# An antibody interface on a MarR family regulator

An arginine projects from a loop of the target, a MarR family transcriptional regulator from Actinomycetes, and lies among the heavy-chain loops of an antibody Fv. Nearby, a helix and its adjoining loop present histidines and charged side chains. All structures and binding effects described here are computed predictions, not experimental findings.

Target sequence: MAEKHRVRLARVYTEPESGEGQRVLADRLWPRGLKKTDPRVGQWLPAVAPSTELRHWYDHKPERFDEFAARYTHELQSGEEAAALDELRSLVSAGPVTLVTATRDVELSHLTVLAKLLG

Starting Fv: VH: EVQLVESGAEVKKPGSSVKVSCKASGYTFTYHAMHWVRQAPGQGLEWMGGIDFYSVILYYAQKFQGRVTITADESTSTAYMELSSLRSEDTAVYYCARGPEYSPYVMDVWGQGTTVTVSS VL: QSALTQPASVSGSLGQSVTISCTGTSSNIGYAGVVSWYQQHPGKAPNLMIYENNRASGVSNRFSGSKSGNTASLTISGLQAEDEADYYCSSPDINFKTVFGGGTKLTVL

Predicted structure:
């Protein structure tokens, strides 16, 4: 019987928790204030992140989240974002993964979209 | 609409301090960063420092370290910059500018500028 | 000495193209890979024109940005009289601080 691996979501600034598995930073830019050696980041996978133009349009406005999610899902269907999503699927199949972001409101972030697609 | 409104012009004596306010509206204040930039007459833009509200980290340009203090009041969506030990060289227009969450180093919306004149 | 080097001035004729360079180091442009460009008319606040090679909202497609190694470029095509302004590049550095170029005055002939 194959065990299902959870995908957890967290802010990159939080301390790792037991059972968290592999942390994967899904942001295009490196988190402000963290050195490149900071262990809280784990693996940096910037190519899976939404385009800068899409995030600029979204501007974290809650009323835009459904359209943001649809447009981000579309971005993930081709190019480097699709390849990065496939890499992320491989990590999830190998064990537990925690997706991390610098974004303050994780529930209204792109991580919520990724979790749905990985689930 | 995202807007930044700064406090009014100030005339100060050397050795005193100035505190400029920047009231934000049209967005969730704590999801973004704020920069302070000044421009002396006939000179270029000079970054003074910034505050990253979502990670609660302050950054100061080396030149201003020890003289500049950046603060904010989340309840009023207002950022502040205080410059102490003023000299005539500090005569400038002082801008606040929003650093959006997607790229906090970018300055996508600017205040109108606050003129600070330091004269003896 | 600014961490980012821009020419002090550039000129071009109406309808022509100009390119403004911005050269940094491995500690800023070469490190972060993020460059933004600002236009400033006399007596006005700067306006964001380009961020990460994308045009800011409402900016004409005559403006474009590019980056290679430690150098970024702003290209303005089809020059118009209102393009006459000061232009600044900006980048974060390795210490999470922001640096500006010294500025370039564009004159439209």
């Amino acid at each position: 019987m194959a065990e299902k691996h959870r995908v957890r979501l967290a802010r990159v600034y939080t301390e790792p928790e037991s059972g968290e598995g592999q942390r994967v930073l899904a942001d295009r830019l490196w988190p402000r204030g963290l050195k490149k050696t900071d262990p809280r980041v784990g693996q940096w996978l910037p190519a899976v992140a939404p385009s800068t133009e899409l995030r600029h349009w979204y501007d974290h406005k809650p009323e835009r989240f459904d359209e943001f999610a649809a447009r981000y899902t579309h971005e993930l269907q081709s190019g480097e974002e699709a390849a990065a999503l496939d890499e992320l699927r491989s990590l999830v199949s190998a064990g537990p993964v925690t997706l991390v972001t610098a974004t303050r409101d994780v529930e209204l972030s792109h991580l919520t979209v990724l979790a749905k697609l990985l689930g | 609409e995202v807007q930044l409104v700064e406090s009014g012009a100030e005339v100060k004596k050397p050795g005193s301090s100035v505190k400029v306010s920047c009231k934000a509206s049209g967005y969730t204040f704590t999801y973004h960063a704020m920069h302070w930039v000044r421009q002396a007459p006939g000179q270029g833009l000079e970054w003074m420092g910034g505050i990253d509200f979502y990670s609660v980290i302050l950054y100061y340009a080396q030149k201003f370290q020890g003289r500049v203090t950046i603060t904010a009041d989340e309840s009023t969506s207002t950022a502040y910059m205080e410059l102490s030990s003023l000299r005539s060289e500090d005569t400038a227009v002082y801008y606040c500018a929003r650093g959006p969450e997607y790229s906090p180093y970018v300055m996508d919306v600017w205040g109108q500028g606050t003129t600070v004149t330091v004269s003896s | 000495q600014s961490a980012l080097t821009q020419p002090a001035s550039v000129s071009g004729s109406l309808g022509q193209s100009v390119t403004i360079s911005c050269t940094g180091t491995s500690s800023n442009i070469g490190y972060a890979g993020v460059v933004s460009w600002y236009q400033q008319h006399p007596g006005k606040a700067p306006n964001l024109m380009i961020y990460e090679n994308n045009r800011a909202s409402g900016v004409s497609n005559r403006f474009s940005g590019s980056k290679s190694g430690n150098t970024a470029s702003l290209t303005i095509s089809g020059l118009q009289a209102e393009d006459e302004a000061d232009y600044y590049c900006s980048s974060p550095d390795i210490n999470f601080k922001t640096v500006f170029g010294g500025g370039t005055k564009l004159t439209v002939l």

Binder residues carry the prefix H: (heavy) or L: (light), and target residues have none. Numbering is sequential along each chain and follows no antibody scheme. Each mutant is built on and compared with the reference, the best design so far.

## The helix face and the loops at Tyr13 and Arg32

The first mutant is H:E101Y/L:Y31E. In CDR-H3, H:Glu101 forms a salt bridge with Arg55, lies against His60 and hydrogen-bonds to Thr103, while L:Tyr31 in CDR-L1 rests on Lys36. The pair raises predicted affinity, and the mutant becomes the reference. H:Tyr101 spreads across Arg55, Tyr58, Asp59 and His60, whereas L:Glu31 only grazes Lys36. Broad ring packing may outweigh the lost salt bridge, although this mutant alone cannot apportion the credit.

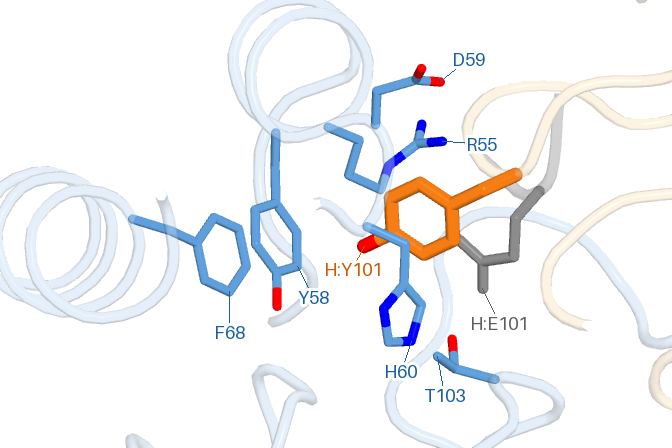
H:E101Y, with the old side chain gray, the new one orange, and target residues Arg55, Tyr58, Asp59 and His60 among those in blue. Throughout, dashed lines are the polar contacts of just the one model drawn; only those that persist from model to model count as bonds in the text.

H:S55P/H:G99I replaces a CDR-H2 serine lying against Tyr13 and a CDR-H3 glycine with no persistent target contact. With these replacements, the binder is predicted to hold the target about as firmly, so the reference stands. H:Pro55 keeps the Tyr13 contact, and H:Ile99 scarcely reaches Arg32. Contacts gained and lost elsewhere may roughly cancel.

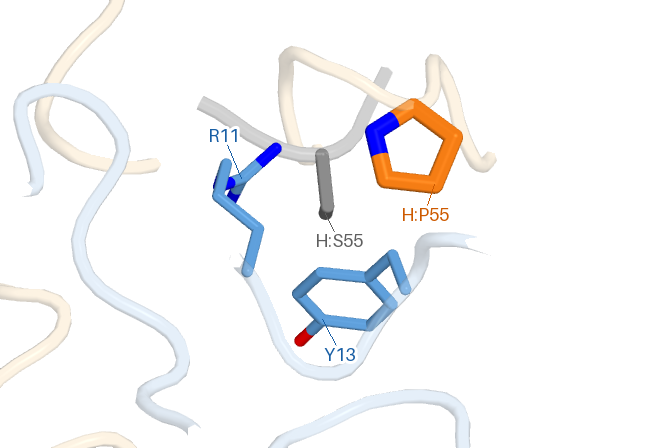
H:S55P beside target Arg11 and Tyr13.

H:H35E/H:D52Q relocates a negative charge. H:His35 in CDR-H1 brushes Arg32, while H:Asp52 in CDR-H2 packs against it and forms a salt bridge. In the presence of this pair, modelled binding appears diminished. H:Glu35 takes over the salt bridge, but H:Gln52 only skims Tyr13 and Arg32, and H:Pro104 and L:Phe96 lose their packing on the arginine. The placement of the charge therefore seems to matter.

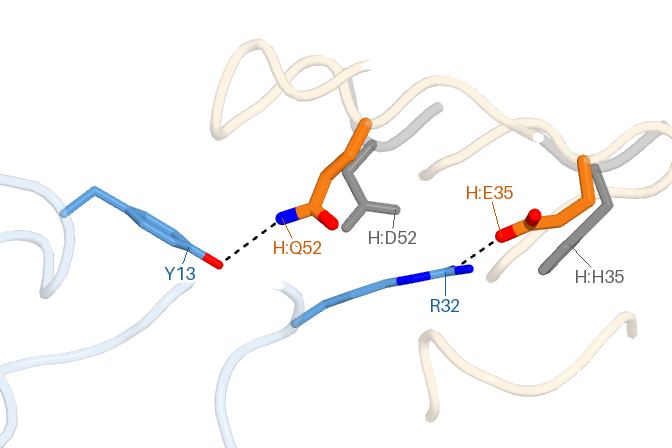
H:H35E/H:D52Q with target Tyr13 and Arg32.

## Aromatic side chains in and around CDR-H3

H:Y102F/H:Y105W exchanges rings in CDR-H3. H:Tyr102 lies on Arg55 and His56, with a backbone hydrogen bond to Arg55, and H:Tyr105 flanks Arg32. With both replaced, the binder is expected to grip the target far worse. No reliable bound structure emerges, so the cause could be the missing hydroxyl, the bulkier indole or both.

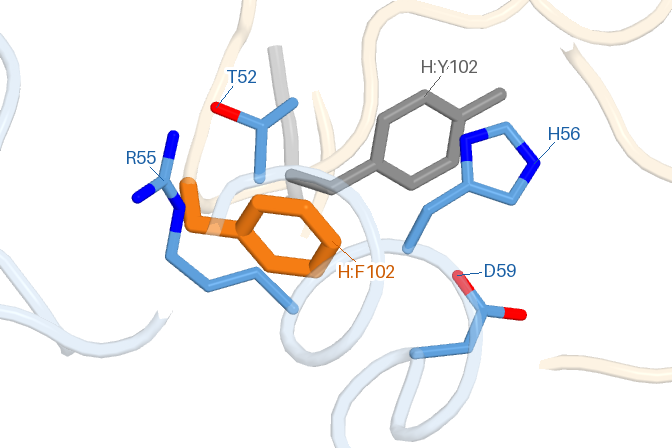
H:Y102F near target Thr52, Arg55, His56 and Asp59.

H:Y101E restores glutamate where tyrosine covers Arg55, Tyr58, Asp59 and His60. Its predicted effect, relative to the reference, is to reduce binding greatly. The geometry of the complex becomes uncertain. Because L:Glu31 remains, this comparison isolates H:Tyr101 and points to it as the source of the first mutant's gain.

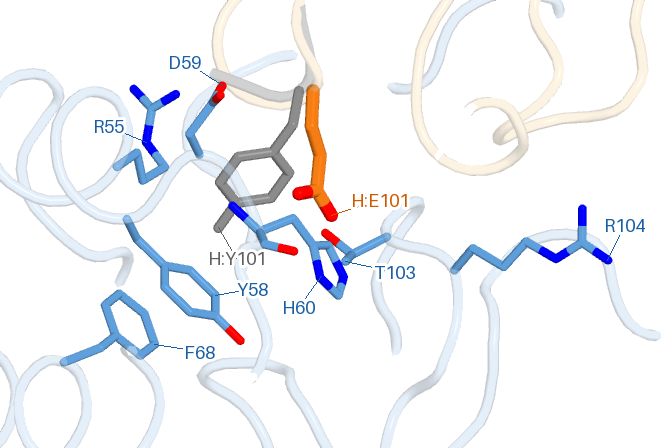
H:Y101E overlaid on the reference pose, with target Arg55, Tyr58, Asp59 and His60.

L:Y51S shortens a framework side chain that leans on His56. The replacement makes computed binding much weaker. The Fv can no longer be placed with confidence, plausibly because serine keeps a hydroxyl but lacks the ring that reaches the histidine. Framework residues can be part of a binding surface too.

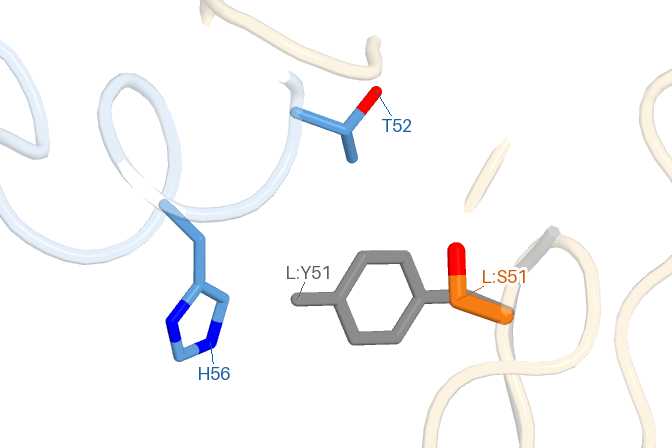
L:Y51S overlaid on the reference pose, with target Thr52 and His56.

H:Y101F/L:N54F removes the hydroxyl from the ring spanning Arg55, Tyr58, Asp59 and His60, and enlarges a CDR-L2 residue at the edge of Thr52. This combination lowers predicted affinity. H:Phe101 loses Arg55 but keeps the other partners, while L:Phe54 settles against Thr52 and Glu53. The hydroxyl may help seat the ring, though either replacement could be responsible.

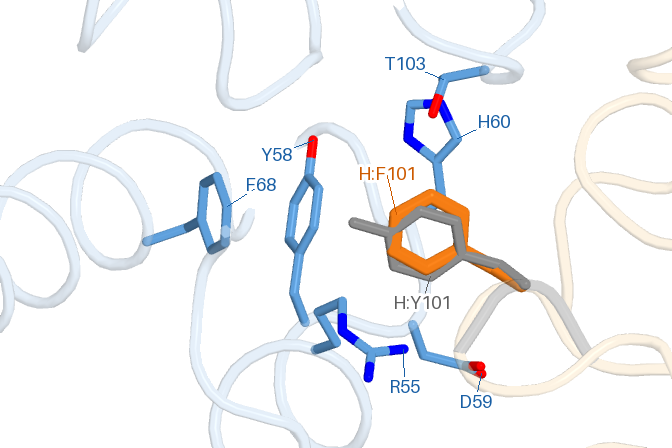
H:Y101F among target Arg55, Tyr58, Asp59 and His60.

## The CDR3 loops, Leu29 and Asp59

L:P92T replaces a CDR-L3 proline that makes no lasting contact with the target. With threonine here, the binder is predicted to hold the target far less firmly. No dependable pose results, and direct contacts do not explain the loss. Proline restricts the backbone and may hold this loop in shape.

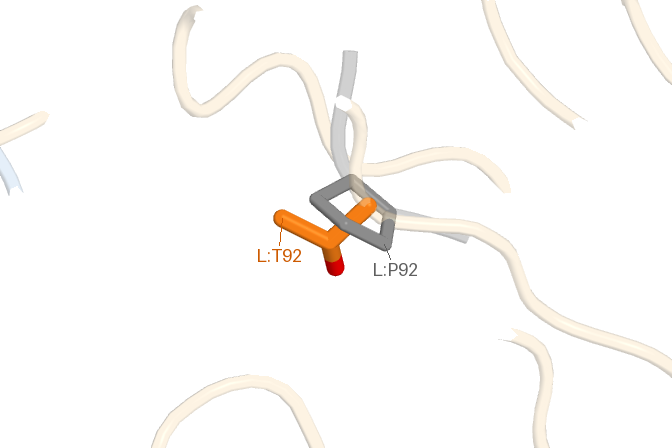
L:P92T, with no target residue near enough to be drawn.

H:S103N lengthens a CDR-H3 side chain that just reaches Leu29. In its presence, modelled binding appears greatly enhanced, and this mutant becomes the reference. H:Asn103 now packs against Leu29. The larger side chain probably fills space that serine leaves open, although so modest a change in contact may not explain the whole gain.

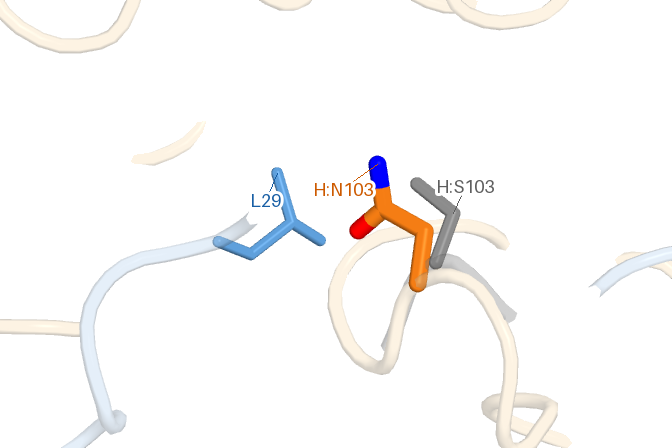
H:S103N beside target Leu29.

H:H32N/H:Y101D alters a CDR-H1 histidine resting on Asp59, together with the tyrosine over Arg55, Tyr58, Asp59 and His60. With this pair, the binder is expected to grip the target worse. H:Asp101 makes a salt bridge with Arg55 and a hydrogen bond to His60, but no longer covers Tyr58 or Asp59, and H:Asn32 hardly meets Asp59. The new polar bonds seem not to repay the packing lost across both positions.

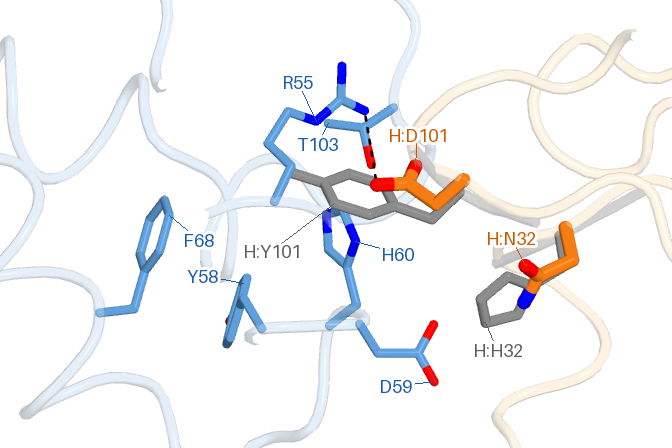
H:H32N/H:Y101D with target Arg55, Tyr58, Asp59 and His60.

H:P100K puts a positive charge in CDR-H3, where proline lightly touches Asp59. Relative to the reference, its computed effect is to reduce binding sharply. The bound arrangement is unresolved, so there is no evidence of a salt bridge. As in CDR-L3, the proline may serve mainly to shape its loop.

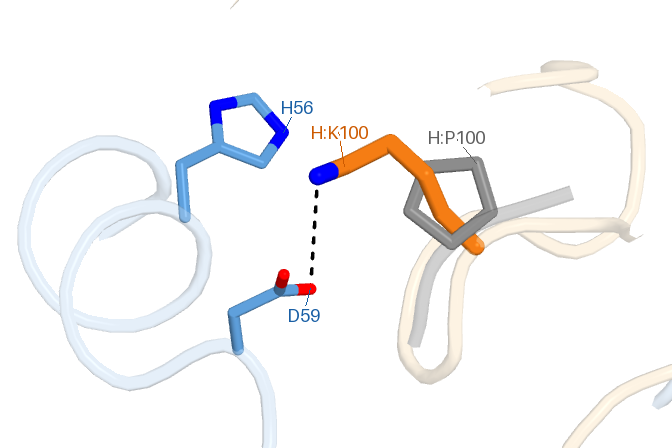
H:P100K near target His56 and Asp59.

H:P100R/H:Y105F changes the same proline beside Asp59 and removes the hydroxyl from the tyrosine against Arg32. The pair makes predicted binding much weaker. Again no trustworthy complex emerges. This fits a structural role for H:Pro100, but leaves the effect of H:Y105F alone unknown.

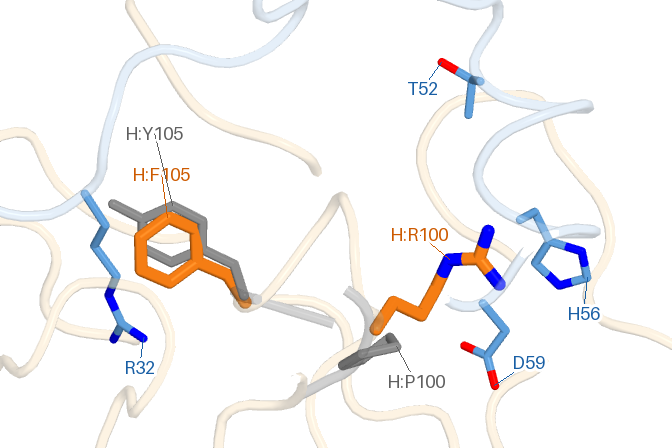
H:P100R/H:Y105F overlaid on the reference pose, with target Arg32, Thr52, His56 and Asp59.

## From Tyr13 across His60 to the Arg32 loop

H:S55P, now on its own, replaces the serine against Tyr13. It raises predicted affinity and is carried into the reference. H:Pro55 stays on Tyr13 and H:Ile57 joins it, although some contacts elsewhere lapse, including the packing of H:Asp52 on Arg32. Proline may set CDR-H2 in a shape that suits the tyrosine ring. The earlier neutral result could reflect either the accompanying H:G99I or the absence of H:Asn103.

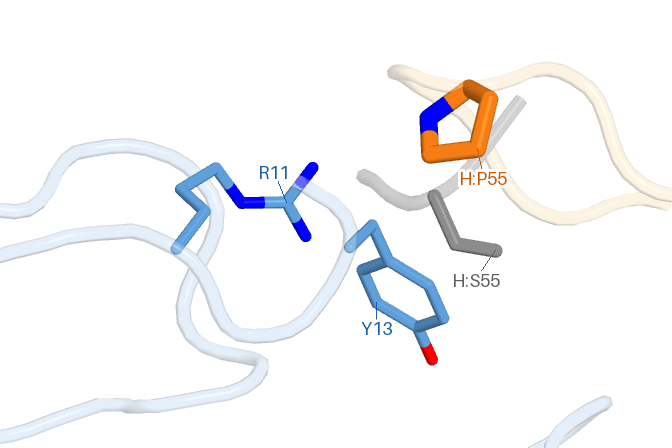
H:S55P with target Arg11 and Tyr13.

H:Y101L substitutes a branched aliphatic side chain for the ring, which in this reference touches Thr103 as well as Arg55, Tyr58, Asp59 and His60. With leucine, the binder is predicted to hold the target less firmly. H:Leu101 makes a backbone hydrogen bond to Arg55 but packs only against His60, and Asp59 loses its contacts with H:His32 and H:Arg98. Hydrophobicity alone seems insufficient where a long, flat side chain can span the surface.

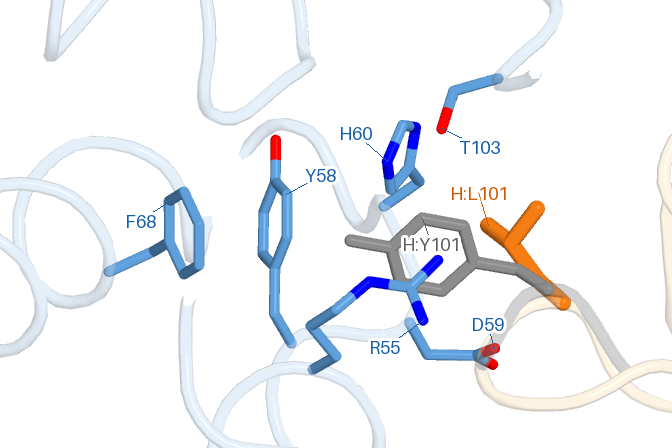
H:Y101L among target Arg55, Tyr58, Asp59, His60 and Thr103.

H:Y31W enlarges a CDR-H1 tyrosine that lies against His60, Arg104 and Asp105 and hydrogen-bonds to the aspartate. In the presence of tryptophan, modelled binding appears diminished. The indole retains His60 and Arg104 but loses Asp105, and the salt bridge between H:Arg98 and Asp59 also disappears. Tyrosine probably offers the better combination of ring size and hydrogen-bond geometry.

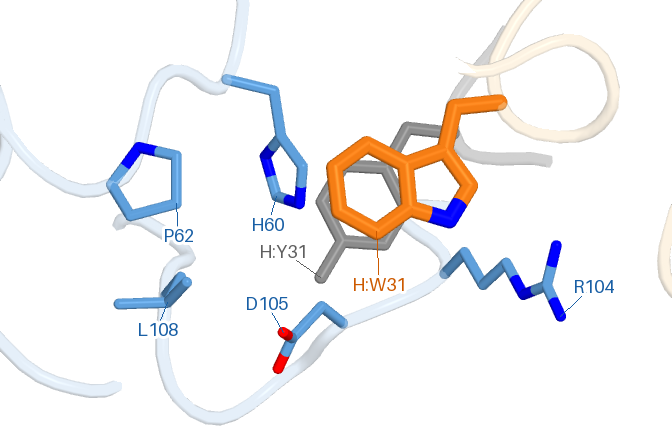
H:Y31W near target His60, Arg104 and Asp105.

H:P104S/L:F96L changes a CDR-H3 proline resting on Arg32 and a CDR-L3 phenylalanine lying along Arg32, Gly33 and Leu34. With these replacements, the binder is expected to grip the target far worse. Its position is too uncertain for new contacts to be assigned. Removing both rings may open the enclosure around Arg32, but their contributions cannot be separated.

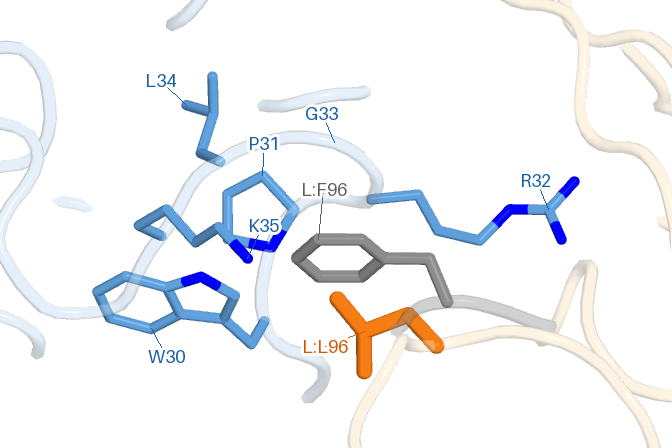
L:F96L overlaid on the reference pose, along the target loop from Trp30 to Lys35.

## The whole interface

The best design of the series carries H:S55P/H:E101Y/H:S103N/L:Y31E. It is predicted to bind far better than the starting Fv, through a confidently modelled interface.

Final Fv: VH: EVQLVESGAEVKKPGSSVKVSCKASGYTFTYHAMHWVRQAPGQGLEWMGGIDFYPVILYYAQKFQGRVTITADESTSTAYMELSSLRSEDTAVYYCARGPYYNPYVMDVWGQGTTVTVSS VL: QSALTQPASVSGSLGQSVTISCTGTSSNIGEAGVVSWYQQHPGKAPNLMIYENNRASGVSNRFSGSKSGNTASLTISGLQAEDEADYYCSSPDINFKTVFGGGTKLTVL

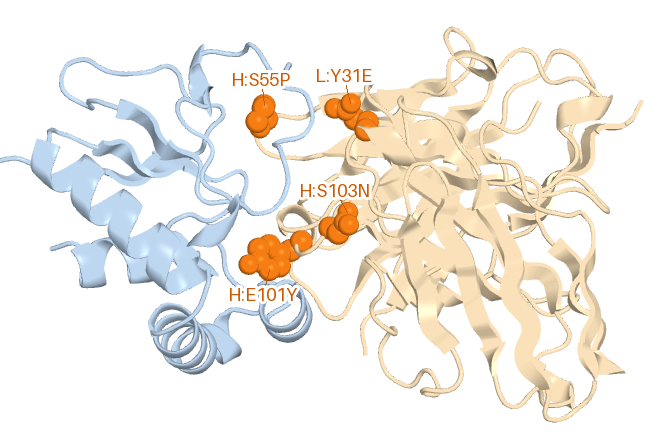
The final complex, with the target pale blue, the binder pale orange and the side chains that differ from the start as orange spheres.

Along the target's helix and adjoining loop, the predictions favor tyrosines. H:Tyr101 spans Arg55, Tyr58, Asp59, His60 and Thr103, while H:Tyr102 and L:Tyr51 cover His56, and H:Tyr31 reaches from His60 to Asp105. H:His32 and the positively charged H:Arg98 complement Asp59. Elsewhere, the predictions favor the amide side chain of H:Asn103 against Leu29 and the rigid H:Pro55 against Tyr13. Arg32 appears best served by the negative charge of H:Asp52 amid rings that include H:Pro104, H:Tyr105 and L:Phe96. L:Glu31 is carried along with no demonstrated benefit of its own.

The predictions disfavor trading H:Tyr101 for an acid or leucine, enlarging H:Tyr31 to tryptophan, trimming L:Tyr51 and rearranging the residues around Arg32. They also favor leaving H:Pro100 and L:Pro92 in place, since these prolines touch the target little or not at all, yet probably shape the loops that do.